Biochemist: The target is bovine StAR-related lipid transfer protein 5 (STARD5).

Target sequence: MDLATAAQVSEAVAEKMLQYRRDKSGWKICREGNGVSVSWRPSVEFPGNLYKGEGIVNGTPEQVWDCVKPLAGTLRAQWDENVNSFEIIESLTDTLLFSRTTTPSAVMKLISPRDFVDLILVRTYEDGTISSNAANVEHPSCPPNPAYVRGFNHPCGCFCEPLPGEPNKTSLVTFFQTDLSGYLPQSVVDSFFPRSMAGFYANLEKAVKKFFG

Starting antibody Fv, numbered sequentially along each chain: VH: QVQLQESGPGLVRPSQTLSLTCTVSGYSISSGYNWSWVRQPPGRGLEWIGHIYYKGSTEYNPSLKSRVTMLRDTSKNQFSLRLSSVTAADTAVYYCARLTVTFYGTVYFDYWGQGSLVTVSS VL: DIQMTQSPSSLSASVGDRVTITCRASQDINGSLNWYQQKPGKAPKLLIYQASSLESGVPSRFSGSGSGTDFTFTISSLQPEDIATYYCQQTYSTPYTFGQGTKVEIK

Structural biologist: All the structures and binding effects we discuss are computed predictions, not experimental measurements.

Biochemist: What does the first candidate, VL Y96H, do?

Structural biologist: Predicted affinity decreases sharply, so the starting design remains our baseline. VL Tyr96, in CDR-L3, hydrogen-bonds to target Thr5, and with histidine there the antibody cannot be placed reliably. The shorter side chain may fail to reach that helix.

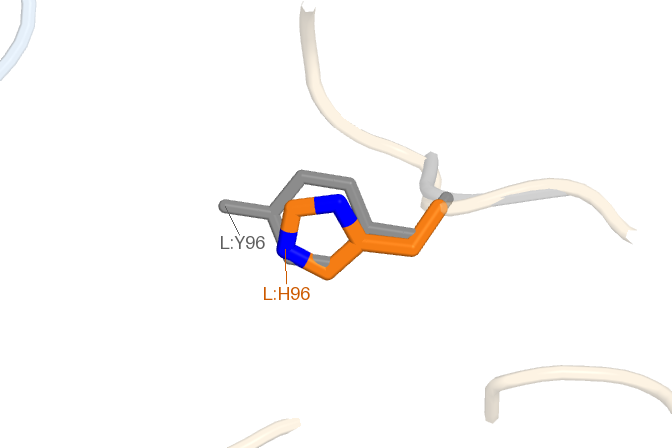
VL Y96H, with the old binder overlaid on the new pose, the old side chain gray and the new orange; target residues, otherwise blue, are too distant to draw. Only one of the repeated predictions is pictured each time, with dashes for its possible hydrogen bonds; the text goes by what most predictions agree on, which may be fewer bonds.

Biochemist: And VH H51T with VL N30H?

Structural biologist: That is a much poorer predicted binder. In the baseline, VH His51 grazes target Gln8, while VL Asn30 rests against target Glu138 and Pro140. The new complex is too uncertain to show which mutation does the damage.

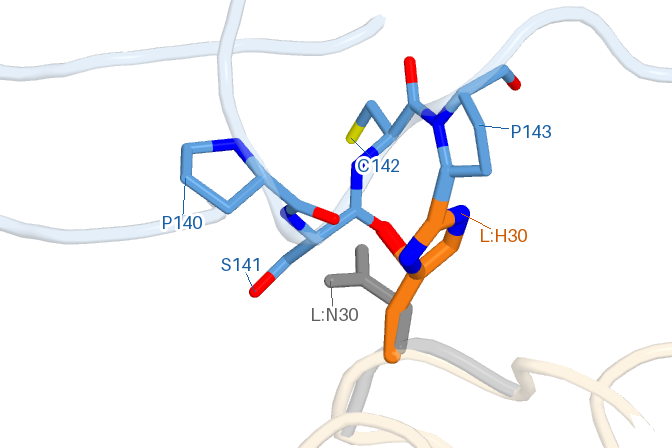
VL N30H, with the old binder overlaid on the new pose, beside target Pro140, Ser141, Cys142 and Pro143.

Biochemist: What about VH N34D alone?

Structural biologist: The modelled interaction gets far weaker. VH Asn34, in CDR-H1, hydrogen-bonds to target Gln8, and the aspartate version has no dependable binding mode. Aspartate is similar in size but charged and unable to donate a hydrogen bond, so I infer that the site prefers a neutral side chain.

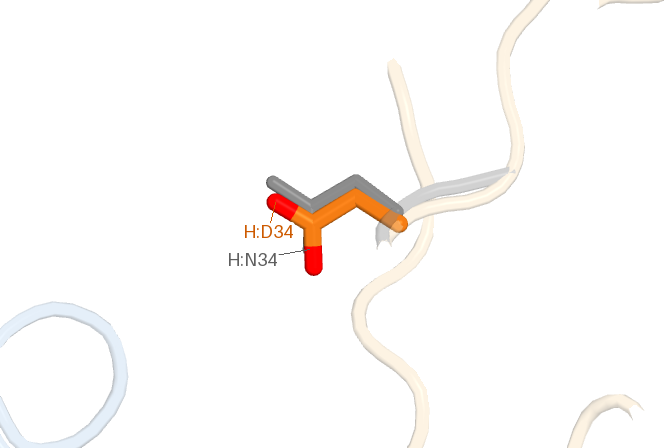
VH N34D, with the old binder overlaid on the new pose and no target residue near enough to draw.

Biochemist: How does VH E59T with VL N30S fare?

Structural biologist: Predicted affinity increases, and this becomes the baseline. VH Thr59 only brushes target Ala4 and Gln8, much as the glutamate brushes Ala4. VL Ser30 keeps contact with target Glu138 but gives up Pro140. Next door, the VL Gly31 backbone gains a hydrogen bond to Glu138, while VL Ser93 and Thr94 engage target Asp2 more fully. The smaller serine may let CDR-L1 settle closer, though either mutation could be responsible.

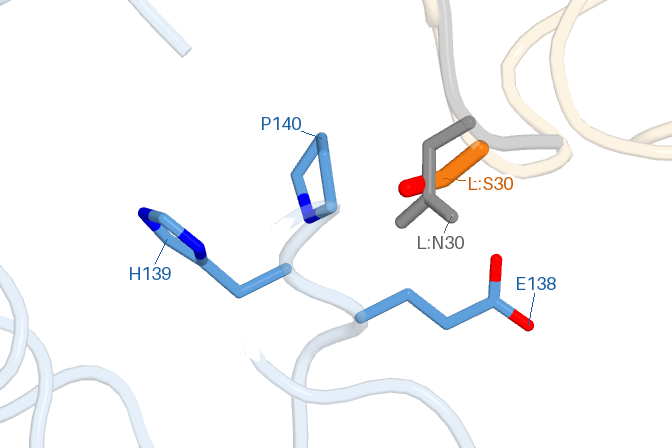
VL N30S with target Glu138, His139 and Pro140.

Biochemist: From there, what happens with VH Y104F and VL Y92F?

Structural biologist: Predicted affinity decreases greatly, and no trustworthy complex emerges. In the baseline, VH Tyr104 lies against target Ala135, Asn136, Phe152, His154 and Pro155, and hydrogen-bonds to His154. VL Tyr92 contacts target Met1 and Pro140 and hydrogen-bonds to the Met1 backbone. Phenylalanine keeps each ring but removes its hydroxyl, suggesting that at least one hydroxyl matters here.

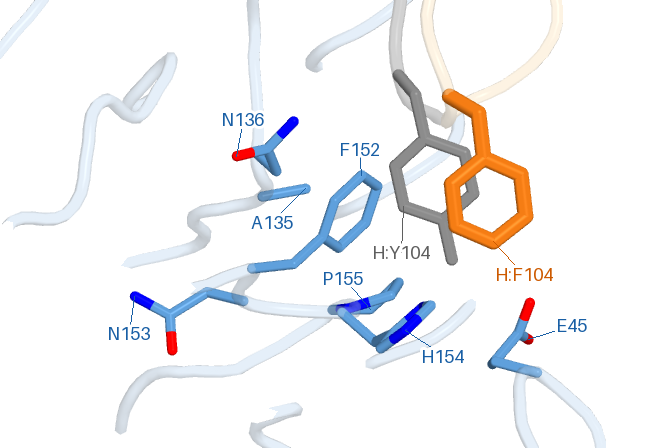
VH Y104F among target Glu45, Ala135, Asn136, Phe152, His154 and Pro155.

Biochemist: And VL S30N together with VL Y92L?

Structural biologist: This candidate is a far poorer predicted binder. Its placement is uncertain, so I cannot say what replaces the contact of VL Ser30 with target Glu138, or those of VL Tyr92 with target Met1 and Pro140. The starting design accommodates VL Asn30, which makes leucine the likelier culprit, without proving it.

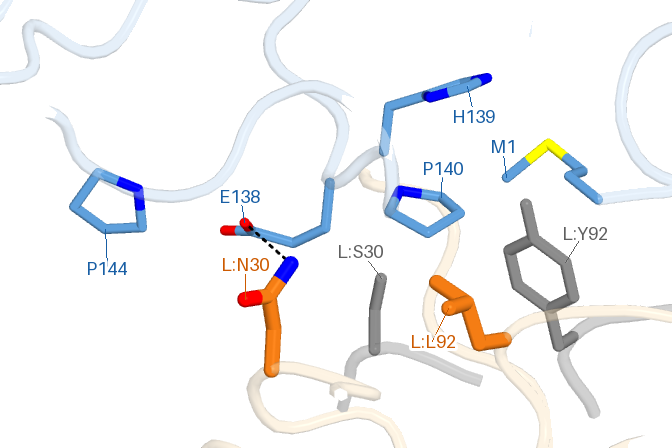
VL Y92L and S30N with target Met1, Glu138, His139, Pro140 and Pro144.

Biochemist: What of VH T59E with VL Y96H?

Structural biologist: The modelled interaction gets much weaker, again without a reliable structure. VH Thr59 has only glancing contact with target Ala4 and Gln8, whereas VL Tyr96 supplies the hydrogen bond to target Thr5. Since Y96H is damaging alone, it probably explains much of this result.

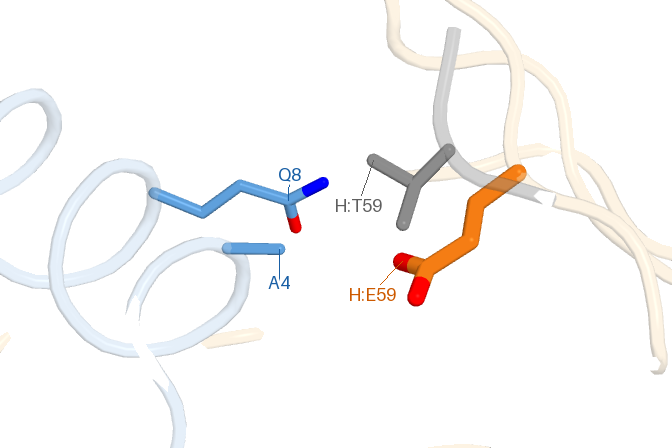
VH T59E with target Ala4 and Gln8.

Biochemist: How about VH H51Q and VL Y92W?

Structural biologist: It is a better predicted binder, and both mutations join the baseline. VH His51 hydrogen-bonds to target Gln8 in the preceding baseline, but the glutamine has no lasting contact. VL Trp92 loses the tyrosine's bond to the target Met1 backbone, yet covers target His139 as well as Met1 and Pro140. VL Ser30 gains a hydrogen bond to target Glu138 and contact with Pro140, while VH Val101 leaves target Gln8 and VL Ser93 loses its bond to target Asp2. The broader ring may outweigh those losses, but its effect is not isolated.

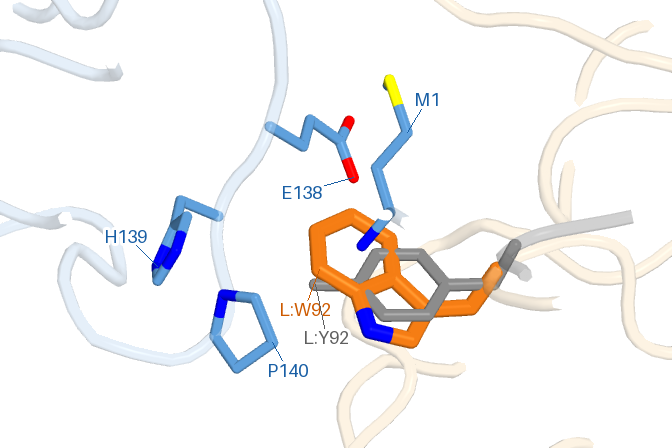
VL Y92W with target Met1, Glu138, His139 and Pro140.

Biochemist: What do VL G31N and VL Q50K do?

Structural biologist: Predicted affinity decreases, so neither is kept. VL Asn31 leans against target Glu138 but lacks the glycine's backbone hydrogen bond, and VL Ser30 loses its bond there too. In CDR-L2, VL Gln50 skims Glu138, whereas the lysine finds no steady partner. Disturbed hydrogen bonding around that glutamate is a plausible cause.

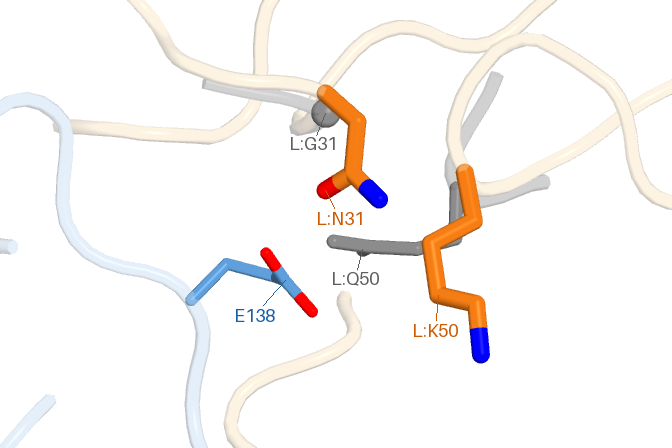
VL G31N and Q50K with target Glu138.

Biochemist: And VH N34I with VL T94N?

Structural biologist: The modelled interaction gets weaker. VH Ile34 still touches target Gln8, but its side chain cannot hydrogen-bond. VL Asn94 retains packing and a side-chain hydrogen bond with target Asp2, but loses the bond from its backbone. New contacts elsewhere, including VH Tyr54 with target Gln8 and VL Gln50 with target Glu138, apparently do not compensate.

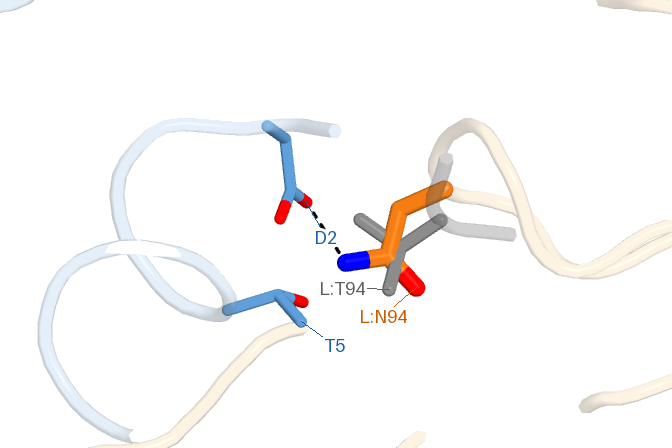
VL T94N with target Asp2 and Thr5.

Biochemist: What happens with VL S32Y and VL Q50R?

Structural biologist: Predicted affinity increases, giving a new baseline. VL Ser32 has no stable contact, but the tyrosine reaches target Met1 and Glu138 and hydrogen-bonds to the Glu138 backbone. VL Arg50 turns a marginal contact with that glutamate into a salt bridge. VL Ser30 trades its hydrogen bond there for packing and leaves target Pro140, while VL Trp92 gains target Phe98 and VH Val101 regains target Gln8. Engaging both the backbone and the charge of Glu138 may explain the pair's benefit.

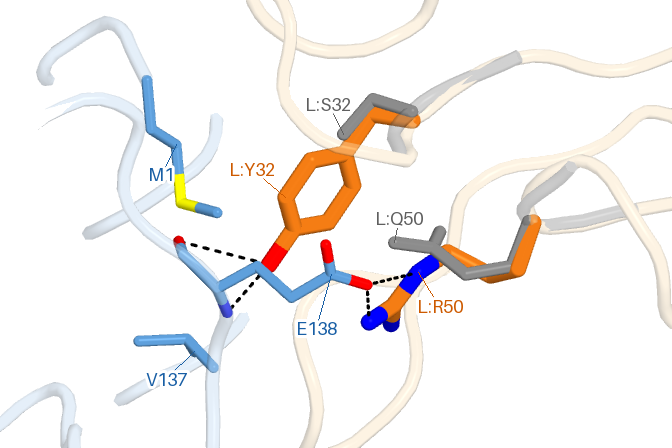
VL S32Y and Q50R with target Met1, Val137 and Glu138.

Biochemist: How does VH Y53K with VL W92I compare?

Structural biologist: It is a slightly poorer predicted binder, so the baseline stands. VH Tyr53 rests on target Gln8 and hydrogen-bonds to target Glu11. The lysine forms a salt bridge with Glu11, but VH Lys55 loses its own, so one bridge merely replaces another. VL Ile92 keeps target Met1 and Pro140 while losing Phe98 and His139. New hydrogen bonds from VH Gln51 to target Gln8 and VL Ser93 to target Asp2 may soften the cost.

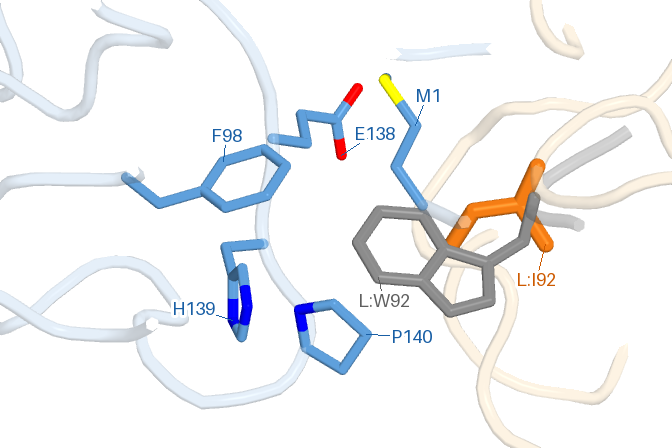
VL W92I with target Met1, Phe98, Glu138, His139 and Pro140.

Biochemist: And VL R50K by itself?

Structural biologist: Predicted affinity is essentially unchanged, and arginine stays. Lysine preserves the salt bridge with target Glu138, with some reshuffling of other contacts, so either positive residue seems to serve. Context appears to matter, though, since the same lysine makes no bridge in the earlier candidate carrying VL Asn31 and Ser32.

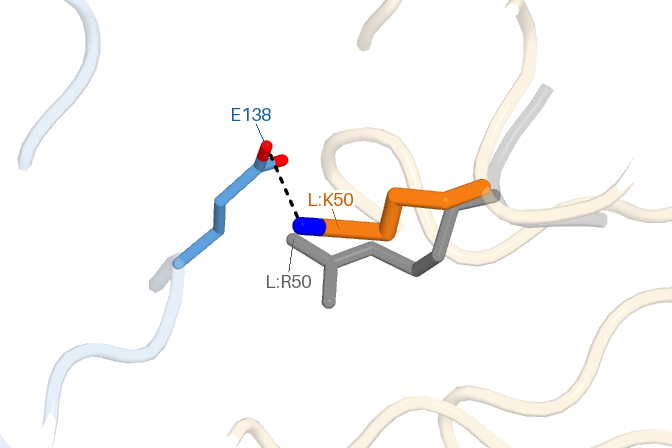
VL R50K with target Glu138.

Biochemist: What about VH Y104R with VH V107Q?

Structural biologist: The modelled interaction gets far weaker. VH Arg104 still hydrogen-bonds to target His154, and adds a salt bridge to target Glu45 and a bond to its backbone, but the tyrosine's broad packing disappears. VH Gln107 lightly touches target Thr5, as the valine does, and also Val9, which VH Val101 no longer contacts. I suspect that the new polar bonds cannot replace the aromatic ring, although V107Q may contribute.

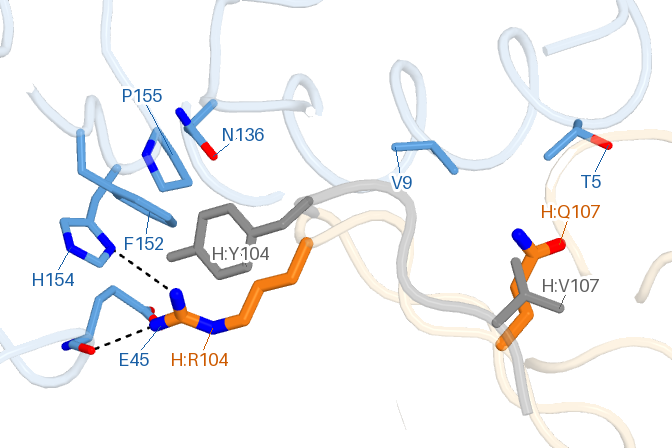
VH Y104R and V107Q with target Thr5, Val9, Glu45, Asn136, Phe152, His154 and Pro155.

Biochemist: Which design comes out best overall?

Structural biologist: The one carrying VH H51Q and E59T with VL N30S, S32Y, Q50R and Y92W. It is a far better predicted binder than the start, with a confidently modelled interface.

Its sequence is: VH: QVQLQESGPGLVRPSQTLSLTCTVSGYSISSGYNWSWVRQPPGRGLEWIGQIYYKGSTTYNPSLKSRVTMLRDTSKNQFSLRLSSVTAADTAVYYCARLTVTFYGTVYFDYWGQGSLVTVSS VL: DIQMTQSPSSLSASVGDRVTITCRASQDISGYLNWYQQKPGKAPKLLIYRASSLESGVPSRFSGSGSGTDFTFTISSLQPEDIATYYCQQTWSTPYTFGQGTKVEIK

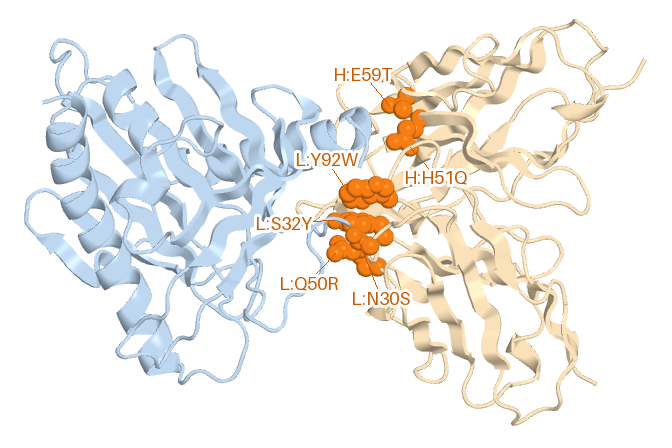
The whole final complex, with the target pale blue, the binder pale orange and side chains that differ from the start as orange spheres.

Biochemist: So what does this target want from a binder?

Structural biologist: At the target's N-terminus and first helix, the predictions favor hydrogen-bonding partners: VL Thr94 for Asp2, VL Tyr96 for Thr5, VH Asn34 for Gln8 and VH Tyr53 for Glu11. VH Lys55 offers positive charge to target Glu11 and Glu15, while VH Val101 and Phe103 lay hydrophobic side chains along the helix.

They also favor large aromatics, with VH Tyr104 against the target's Phe152, His154 and Pro155 patch, and VL Trp92 across target Met1, Phe98, His139 and Pro140. Around target Glu138, the preferred arrangement is small residues at VL 30 and 31, tyrosine at VL 32, and arginine or lysine at VL 50.

The clearest things to avoid are histidine at VL 96 and aspartate at VH 34. Paired mutations also argue, less directly, against replacing VH Tyr104, shrinking VL 92, or giving up packing and backbone hydrogen bonds for the sake of an extra charge.